Client: The target is a ribosomal subunit interface protein from Bacteroidota, or possibly one domain of it. Where does my 92-residue minibinder sit on it?

Target: MEIRLNTDNNFTASAAFLEKVSEELKKKLHRFSEYITAAEVFFGDENSNKTGVNDKRCTIEVRPRHLHPEAVTHYADTVDHAFNGAVDKIRNLLDNRIGKLQSR

Starting binder: GESKIEKLARVVKDYDPKVSDEDLEIAKKYLEAFGENEESDEKRLAVLNEIRKKFREMGVFQILAFYLKQSIRAKMTQDEALSYAIRRVRGQ

Computed backbone of the complex, before any changes:
């Protein structure tokens, strides 16, 4: 499974942080590795001026074998919380997709 | 003739079939506004922020906005930006 990391130009991340994210994502998606070929993570800190809250965003895209990609997004007060929430969402999505395939 | 905005909308629908036709029409209007403001990075960024807010829970639109923001940094024309976004959403 290939993992790619992307950041917006408003968001700066250390190499150590990106390596931690890549390793954590590999662990959390390991059981799906026969189903997906790639995962891509998009981090952002958008100008959500109207809410007045920190609006860290994490979007995770997975690319299943021979199927259309799937993506989830989670917003949170910290980058770590945004990542963990997005990981939970994509794992739930993949569990549902695998359950539907197995029931055929 | 299919315009590049219409093609990108179709590519978005192929990516996530749960995106409604109503949401696709709203997205096309934002993409038209993005092109109408090609001369102003600030105004184009504002359009992308509206896309992110309108489709906050839809991952394909967050990815689309990411690549269109990259197109601003790369000083792409509207036509180049749409072609780039089409390729990237398809995973090319």
């Amino acid at each position: 499974m290939e993992i790619r990391l992307n950041t917006d130009n408003n968001f700066t991340a250390s190499a150590a942080f990106l390596e931690k994210v890549s390793e954590e994502l590999k662990k959390k998606l390991h059981r799906f590795s026969e189903y997906i070929t790639a995962a891509e993570v998009f981090f952002g800190d958008e100008n959500s001026n109207k809410t007045g809250v920190n609006d860290k965003r994490c979007t995770i895209e997975v690319r299943p074998r021979h199927l259309h990609p799937e993506a989830v997004t989670h917003y949170a007060d910290t980058v770590d919380h945004a990542f963990n929430g997005a990981v939970d969402k994509i794992r739930n999505l993949l569990d549902n997709r695998i359950g539907k395939l197995q029931s055929r | 003739g299919e315009s590049k905005i219409e093609k990108l909308a179709r590519v978005v629908k192929d990516y996530d079939p749960k995106v409604s036709d109503e949401d696709l029409e709203i997205a096309k209007k934002y993409l038209e506004a993005f092109g109408e403001n090609e001369e102003s990075d600030e105004k184009r960024l504002a359009v992308l922020n509206e896309i992110r807010k309108k489709f906050r829970e839809m991952g394909v639109f967050q990815i689309l906005a990411f690549y269109l923001k990259q197109s601003i940094r790369a000083k792409m024309t509207q036509d180049e930006a749409l072609s780039y976004a089409i390729r990237r959403v398809r995973g090319q």

Consultant: Mainly across the strands bearing target F42, T59, E61 and A71, and beside the loop bearing D8 and N9. Binder helix 4 supplies much of the contact. All structures and outcomes here are computed predictions, not laboratory measurements.

Client: Binder F66, in helix 4, rests against target N6, T7, D8 and F42. What does F66S do?

Consultant: Predicted binding is about the same. Serine still touches target F42 and hydrogen-bonds to D8, perhaps offsetting the binder's lost links to target E46 and N9. The start remains the parent sequence.

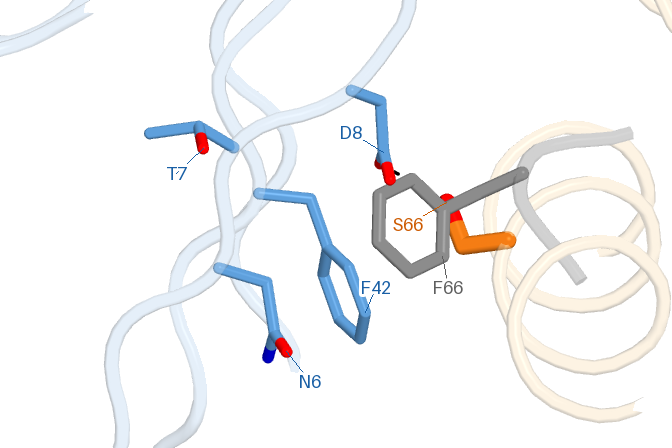
F66S with target N6, T7, D8 and F42; the old side chain is gray, the new orange and the target residues blue. Dashes in these pictures mark polar contacts in a single prediction; the description keeps to bonds found in a majority of the models.

Client: And R56E+I63T+F66Y? Besides F66, this replaces loop residue R56, against target Y75, and helix 4's I63, against target F42, T59 and E61.

Consultant: The modelled interface deteriorates sharply, with no reliable placement of the binder. Lost hydrophobic packing at 63 may contribute, but the substitutions cannot be separated.

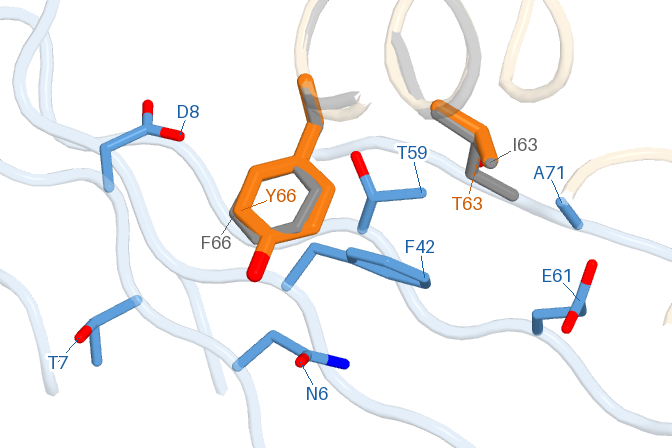
F66Y and I63T overlaid on the parent pose, near target D8, F42, T59 and E61.

Client: What about Y15R+R56Q+Y67E? Helix 1's Y15 hydrogen-bonds to target E61 and touches P69 and A71, while R56 and Y67 meet target Y75 and F42 respectively.

Consultant: Predicted binding is much weaker, and the docking uncertain. Trading aromatic rings for charges plausibly costs packing.

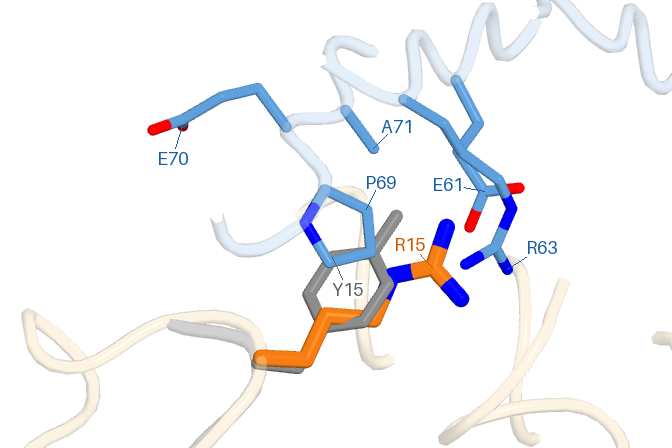
Y15R overlaid on the parent pose, near target E61, P69 and A71.

Client: Y15K+I63R+R88K changes Y15 and I63 along with helix 5's R88, which grazes target E40 and R63. How does it fare?

Consultant: Far weaker binding is expected, with no trustworthy pose. Although target E61 is acidic, positive charges may be poor replacements for the packing around it.

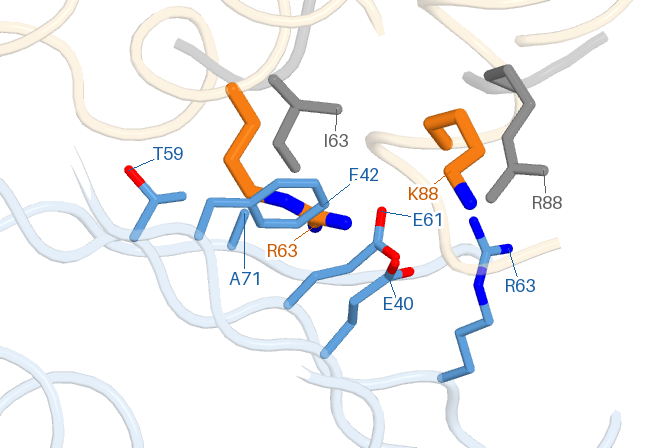
I63R and R88K overlaid on the parent pose, near target E40, F42, E61 and R63.

Client: And R52K+R56G+K69Q? Helix 3's R52 forms salt bridges with target D8 and E46, R56 touches target Y75, and K69 hydrogen-bonds to target N9.

Consultant: The modelled interface deteriorates greatly. No dependable pose shows why, though disturbing these contacts together could be costly.

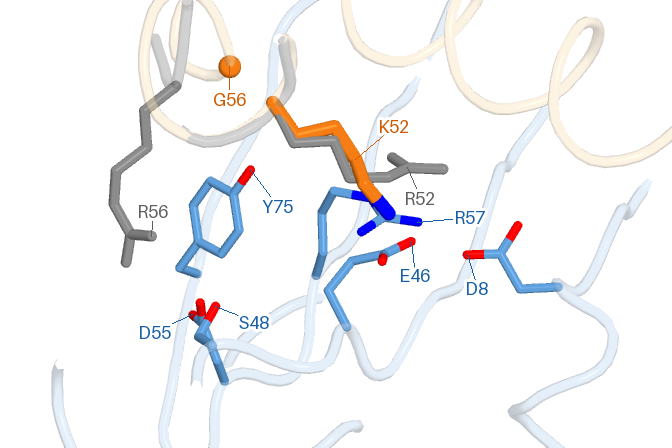
R52K and R56G overlaid on the parent pose, near target D8, E46 and Y75.

Client: What if K69, helix 4's link to target N9, changes alone, as K69N?

Consultant: Predicted binding holds about level. Asparagine keeps that hydrogen bond, suggesting the charge is dispensable, though binder R52 loses its salt bridge to target E46. The parent sequence stays.

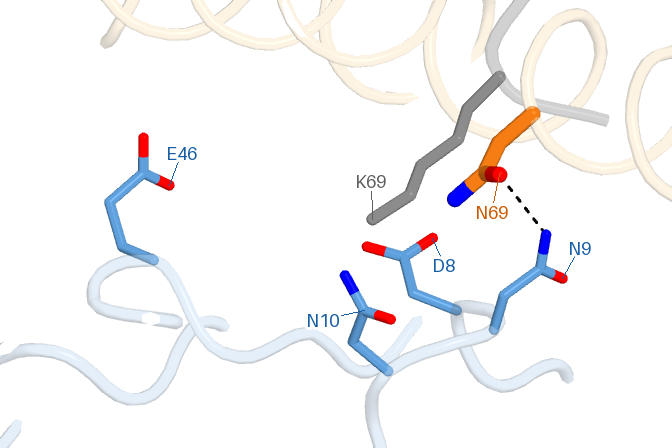
K69N with target D8, N9, N10 and E46.

Client: How about F66L, replacing the ring beside target N6 and F42?

Consultant: Predicted binding becomes much weaker, and the binder's position is unresolved. Since serine is tolerated, losing the ring cannot be the whole reason; the contacts leave this unexplained.

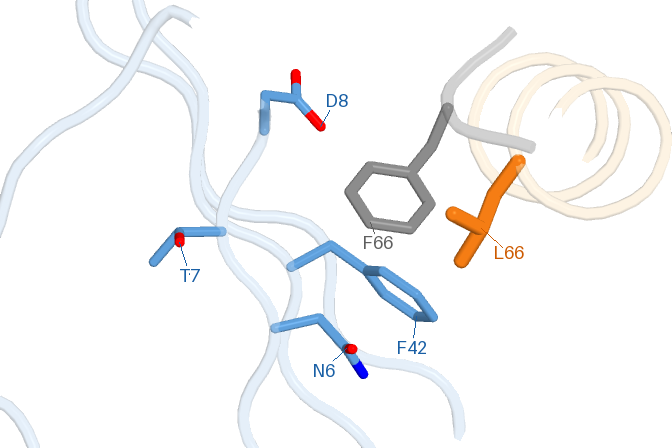
F66L with target N6, T7, D8 and F42.

Client: And G59Y+F66H+Y67M? G59, in helix 4, skims target T59, A71 and T73, while both rings lean on target F42.

Consultant: This mutant's modelled interface deteriorates severely, leaving no convincing arrangement. Crowding at 59 or altered packing on target F42 could be responsible.

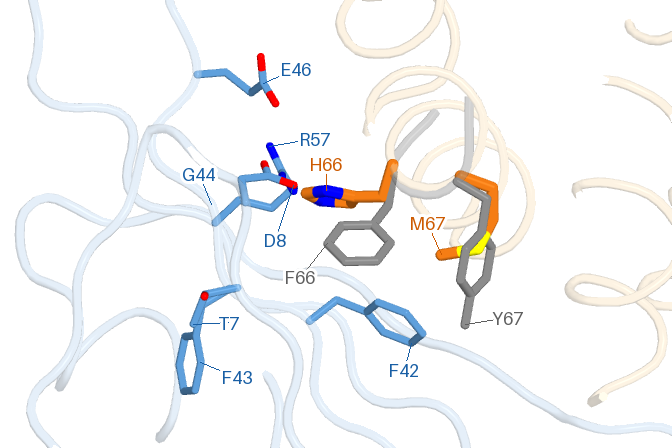
F66H and Y67M overlaid on the parent pose, near target D8, F42 and R57.

Client: What does R56I do alone, where arginine lies against target Y75?

Consultant: Predicted binding is weaker, with the placement in doubt. A short, branched side chain may lack arginine's reach.

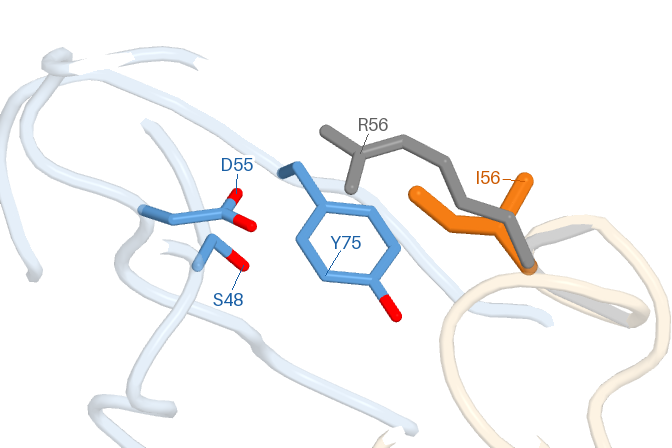
R56I overlaid on the parent pose, near target S48, D55 and Y75.

Client: And K69N+R90D+G91E? K69 bonds to target N9, while R90 and G91, near the binder's C-terminus, brush target R63.

Consultant: The modelled interface deteriorates. Yet N69 hydrogen-bonds to target D8 and N9, and E91 gains a salt bridge to target R4 and a backbone hydrogen bond to R63. D90 has no lasting contact, and R52 loses target E46. Since K69N alone is neutral, the terminal substitutions are the likelier cause.

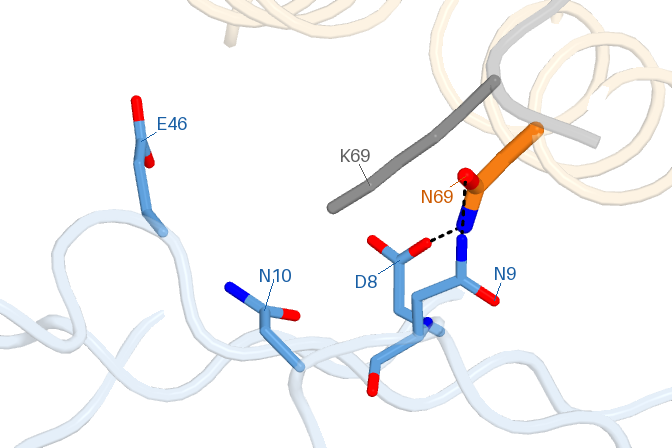
K69N in this mutant, with target D8, N9, N10 and E46.

Client: What about E57F+I63W+R90P? Loop residue E57 pairs with target K89, I63 sits on target F42, T59 and E61, and R90 grazes target R63.

Consultant: Expected binding is far weaker, without a credible pose. A lost salt bridge, an oversized tryptophan or proline in a helix could each contribute.

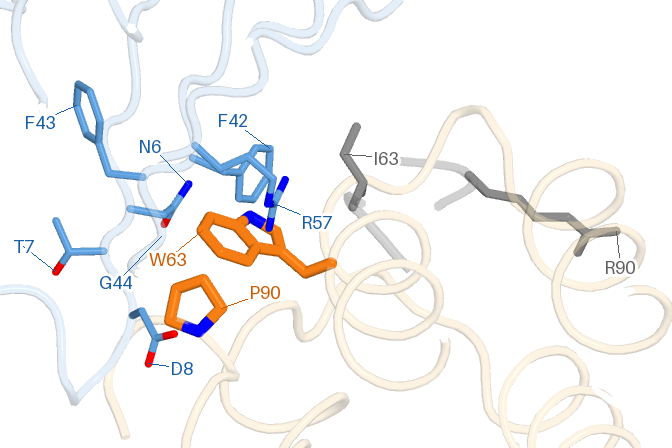
I63W and R90P, with target residues including D8, F42 and R57.

Client: G59 hardly reaches target T59, A71 and T73. What happens with G59S?

Consultant: Predicted binding is much weaker. The pose is unreliable, but a hydroxyl might be buried there without a partner.

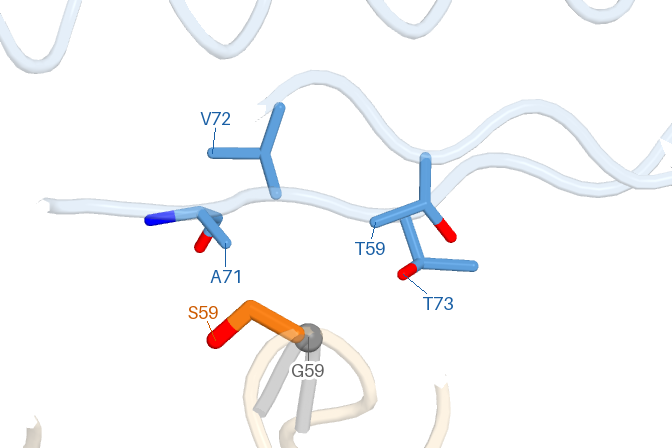
G59S overlaid on the parent pose, near target T59, A71, V72 and T73.

Client: And G59Q, at that same glancing contact?

Consultant: The modelled interface deteriorates, and the docking is unclear. Glutamine may be too long or polar for the space.

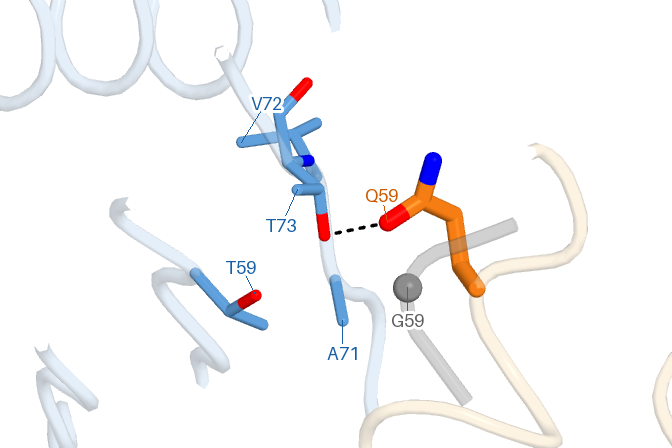
G59Q with target T59, A71, V72 and T73.

Client: What about G59A, replacing that same glycine?

Consultant: Predicted binding is much stronger, and this mutant becomes the parent sequence. Alanine nestles against target A71, V72 and T73. Its methyl probably fills a small gap without burying a polar group, and may steady the helix.

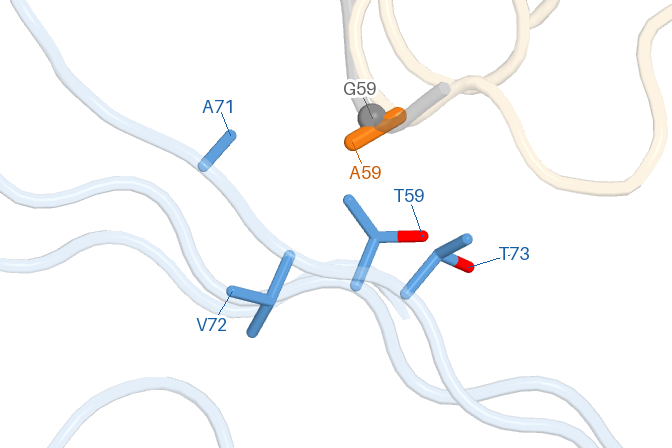
G59A with target T59, A71, V72 and T73.

Client: From there, what does Y67I+R73Y+R90K do? Y67 touches target F42, helix 4's R73 hydrogen-bonds to target N9, and R90 skims target R63.

Consultant: The modelled interface deteriorates steeply, with no secure placement. Losing the ring at 67 or arginine's hydrogen bonding at 73 may matter, but neither is isolated.

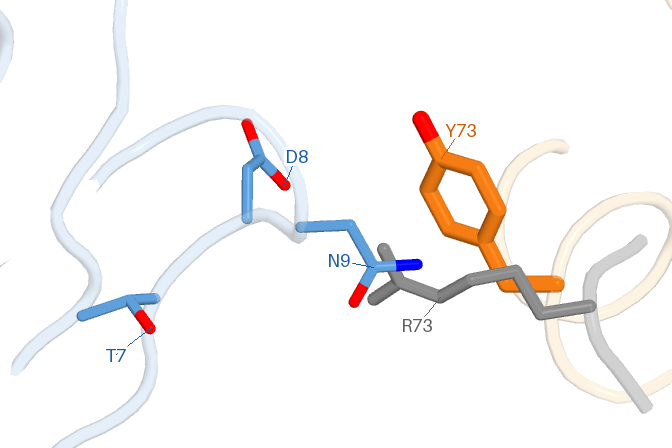
R73Y overlaid on the parent pose, near target T7, D8 and N9.

Client: Binder Q70, in helix 4, has no persistent target contact. What about Q70N?

Consultant: Weaker binding is predicted. Asparagine makes no steady contact either, and binder Q62 gains packing against target T73, so the contacts offer no explanation.

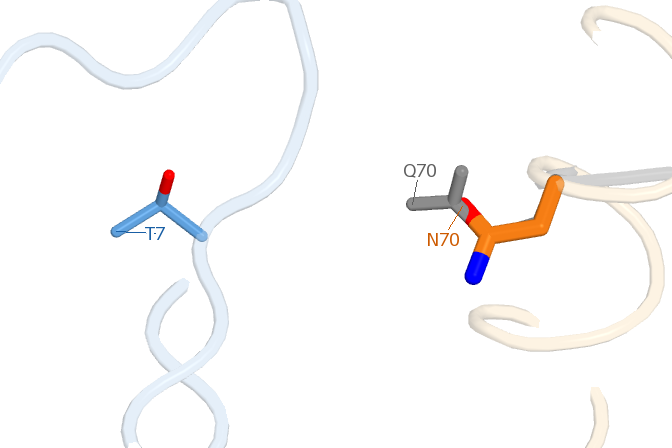
Q70N with target T7.

Client: And F66S+K69N+Q70N? In this parent sequence, F66 rests on target N6 and F42, K69 just reaches target D8 and N10, and Q70 has no regular partner.

Consultant: The modelled interface improves, so all three substitutions are carried forward. S66 touches target F42, N69 hydrogen-bonds to target N9, and N70 brushes target N6 and T7. Binder R52 gains packing and Q62 a hydrogen bond with target R57, and R73 bonds to target T7's backbone, although A59 loses target T73. Shorter side chains may together let the helix settle differently. None helps alone, though F66S and K69N appear singly only without A59.

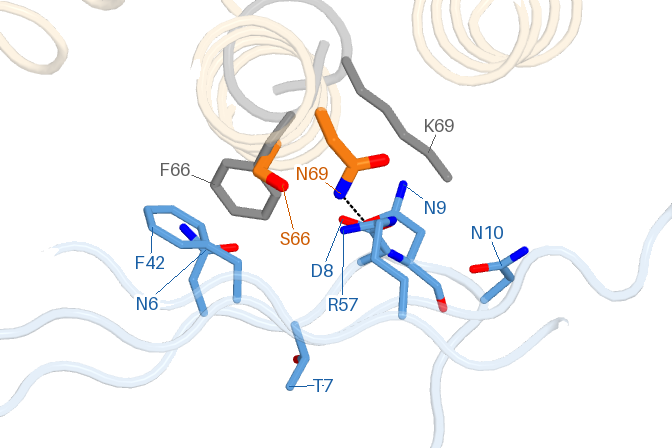
F66S and K69N with target N6, T7, N9, F42 and R57.

Client: A59 now lies against target A71 and V72. What does A59Y do?

Consultant: Predicted binding is far weaker. Tyrosine keeps only target A71, while binder Y15 loses its own packing there, and R56 and Q62 lose hydrogen bonds to target N54 and R57. The ring probably wedges the surfaces apart.

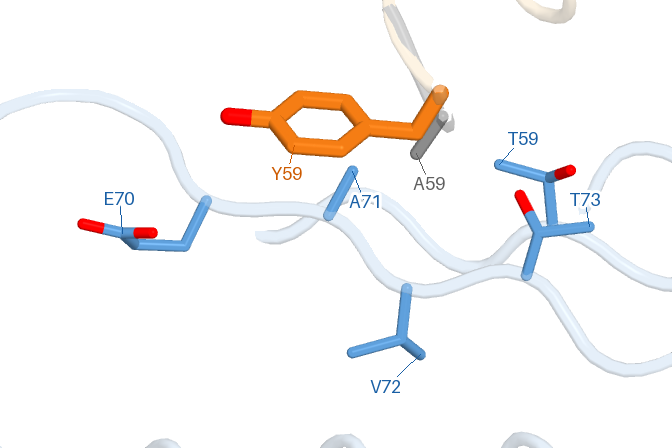
A59Y with target T59, E70, A71, V72 and T73.

Client: Which design comes out best overall?

Consultant: G59A+F66S+K69N+Q70N, with a confidently modelled interface and much stronger predicted binding than the start.

Its sequence: GESKIEKLARVVKDYDPKVSDEDLEIAKKYLEAFGENEESDEKRLAVLNEIRKKFREMAVFQILASYLNNSIRAKMTQDEALSYAIRRVRGQ

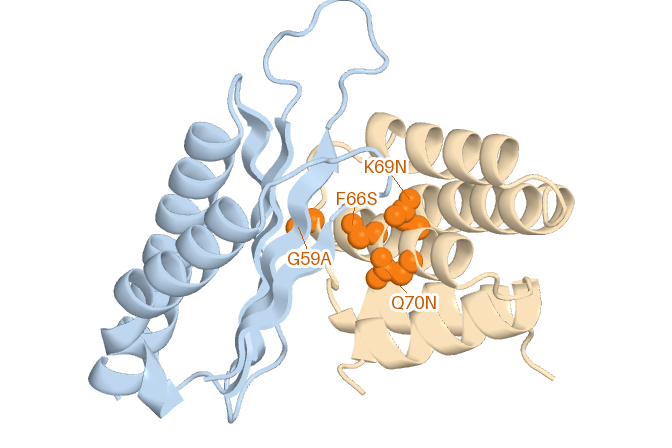
The final complex, target pale blue and binder pale orange, with side chains that differ from the start as orange spheres.

Client: So what does this target want from a binder?

Consultant: Most clearly, the predictions favor a small nonpolar side chain, alanine, at binder 59, facing target A71 and V72. Around it, they favor keeping hydrophobic I63 and aromatic Y67 on target F42, Y15 at target E61, and arginines 52, 56 and 73 at target D8, Y75 and N9 respectively. Of those, only R56 is examined alone. Binder Q62 also hydrogen-bonds to target R57, and helix 5 adds a salt bridge to target E40 and backbone bonds to R63.

Short polar residues at binder 66, 69 and 70 are favored as a set. The predictions disfavor serine, glutamine or tyrosine at 59, leucine at 66, isoleucine at 56, Q70N by itself, and the combinations that replace Y15, I63 or Y67.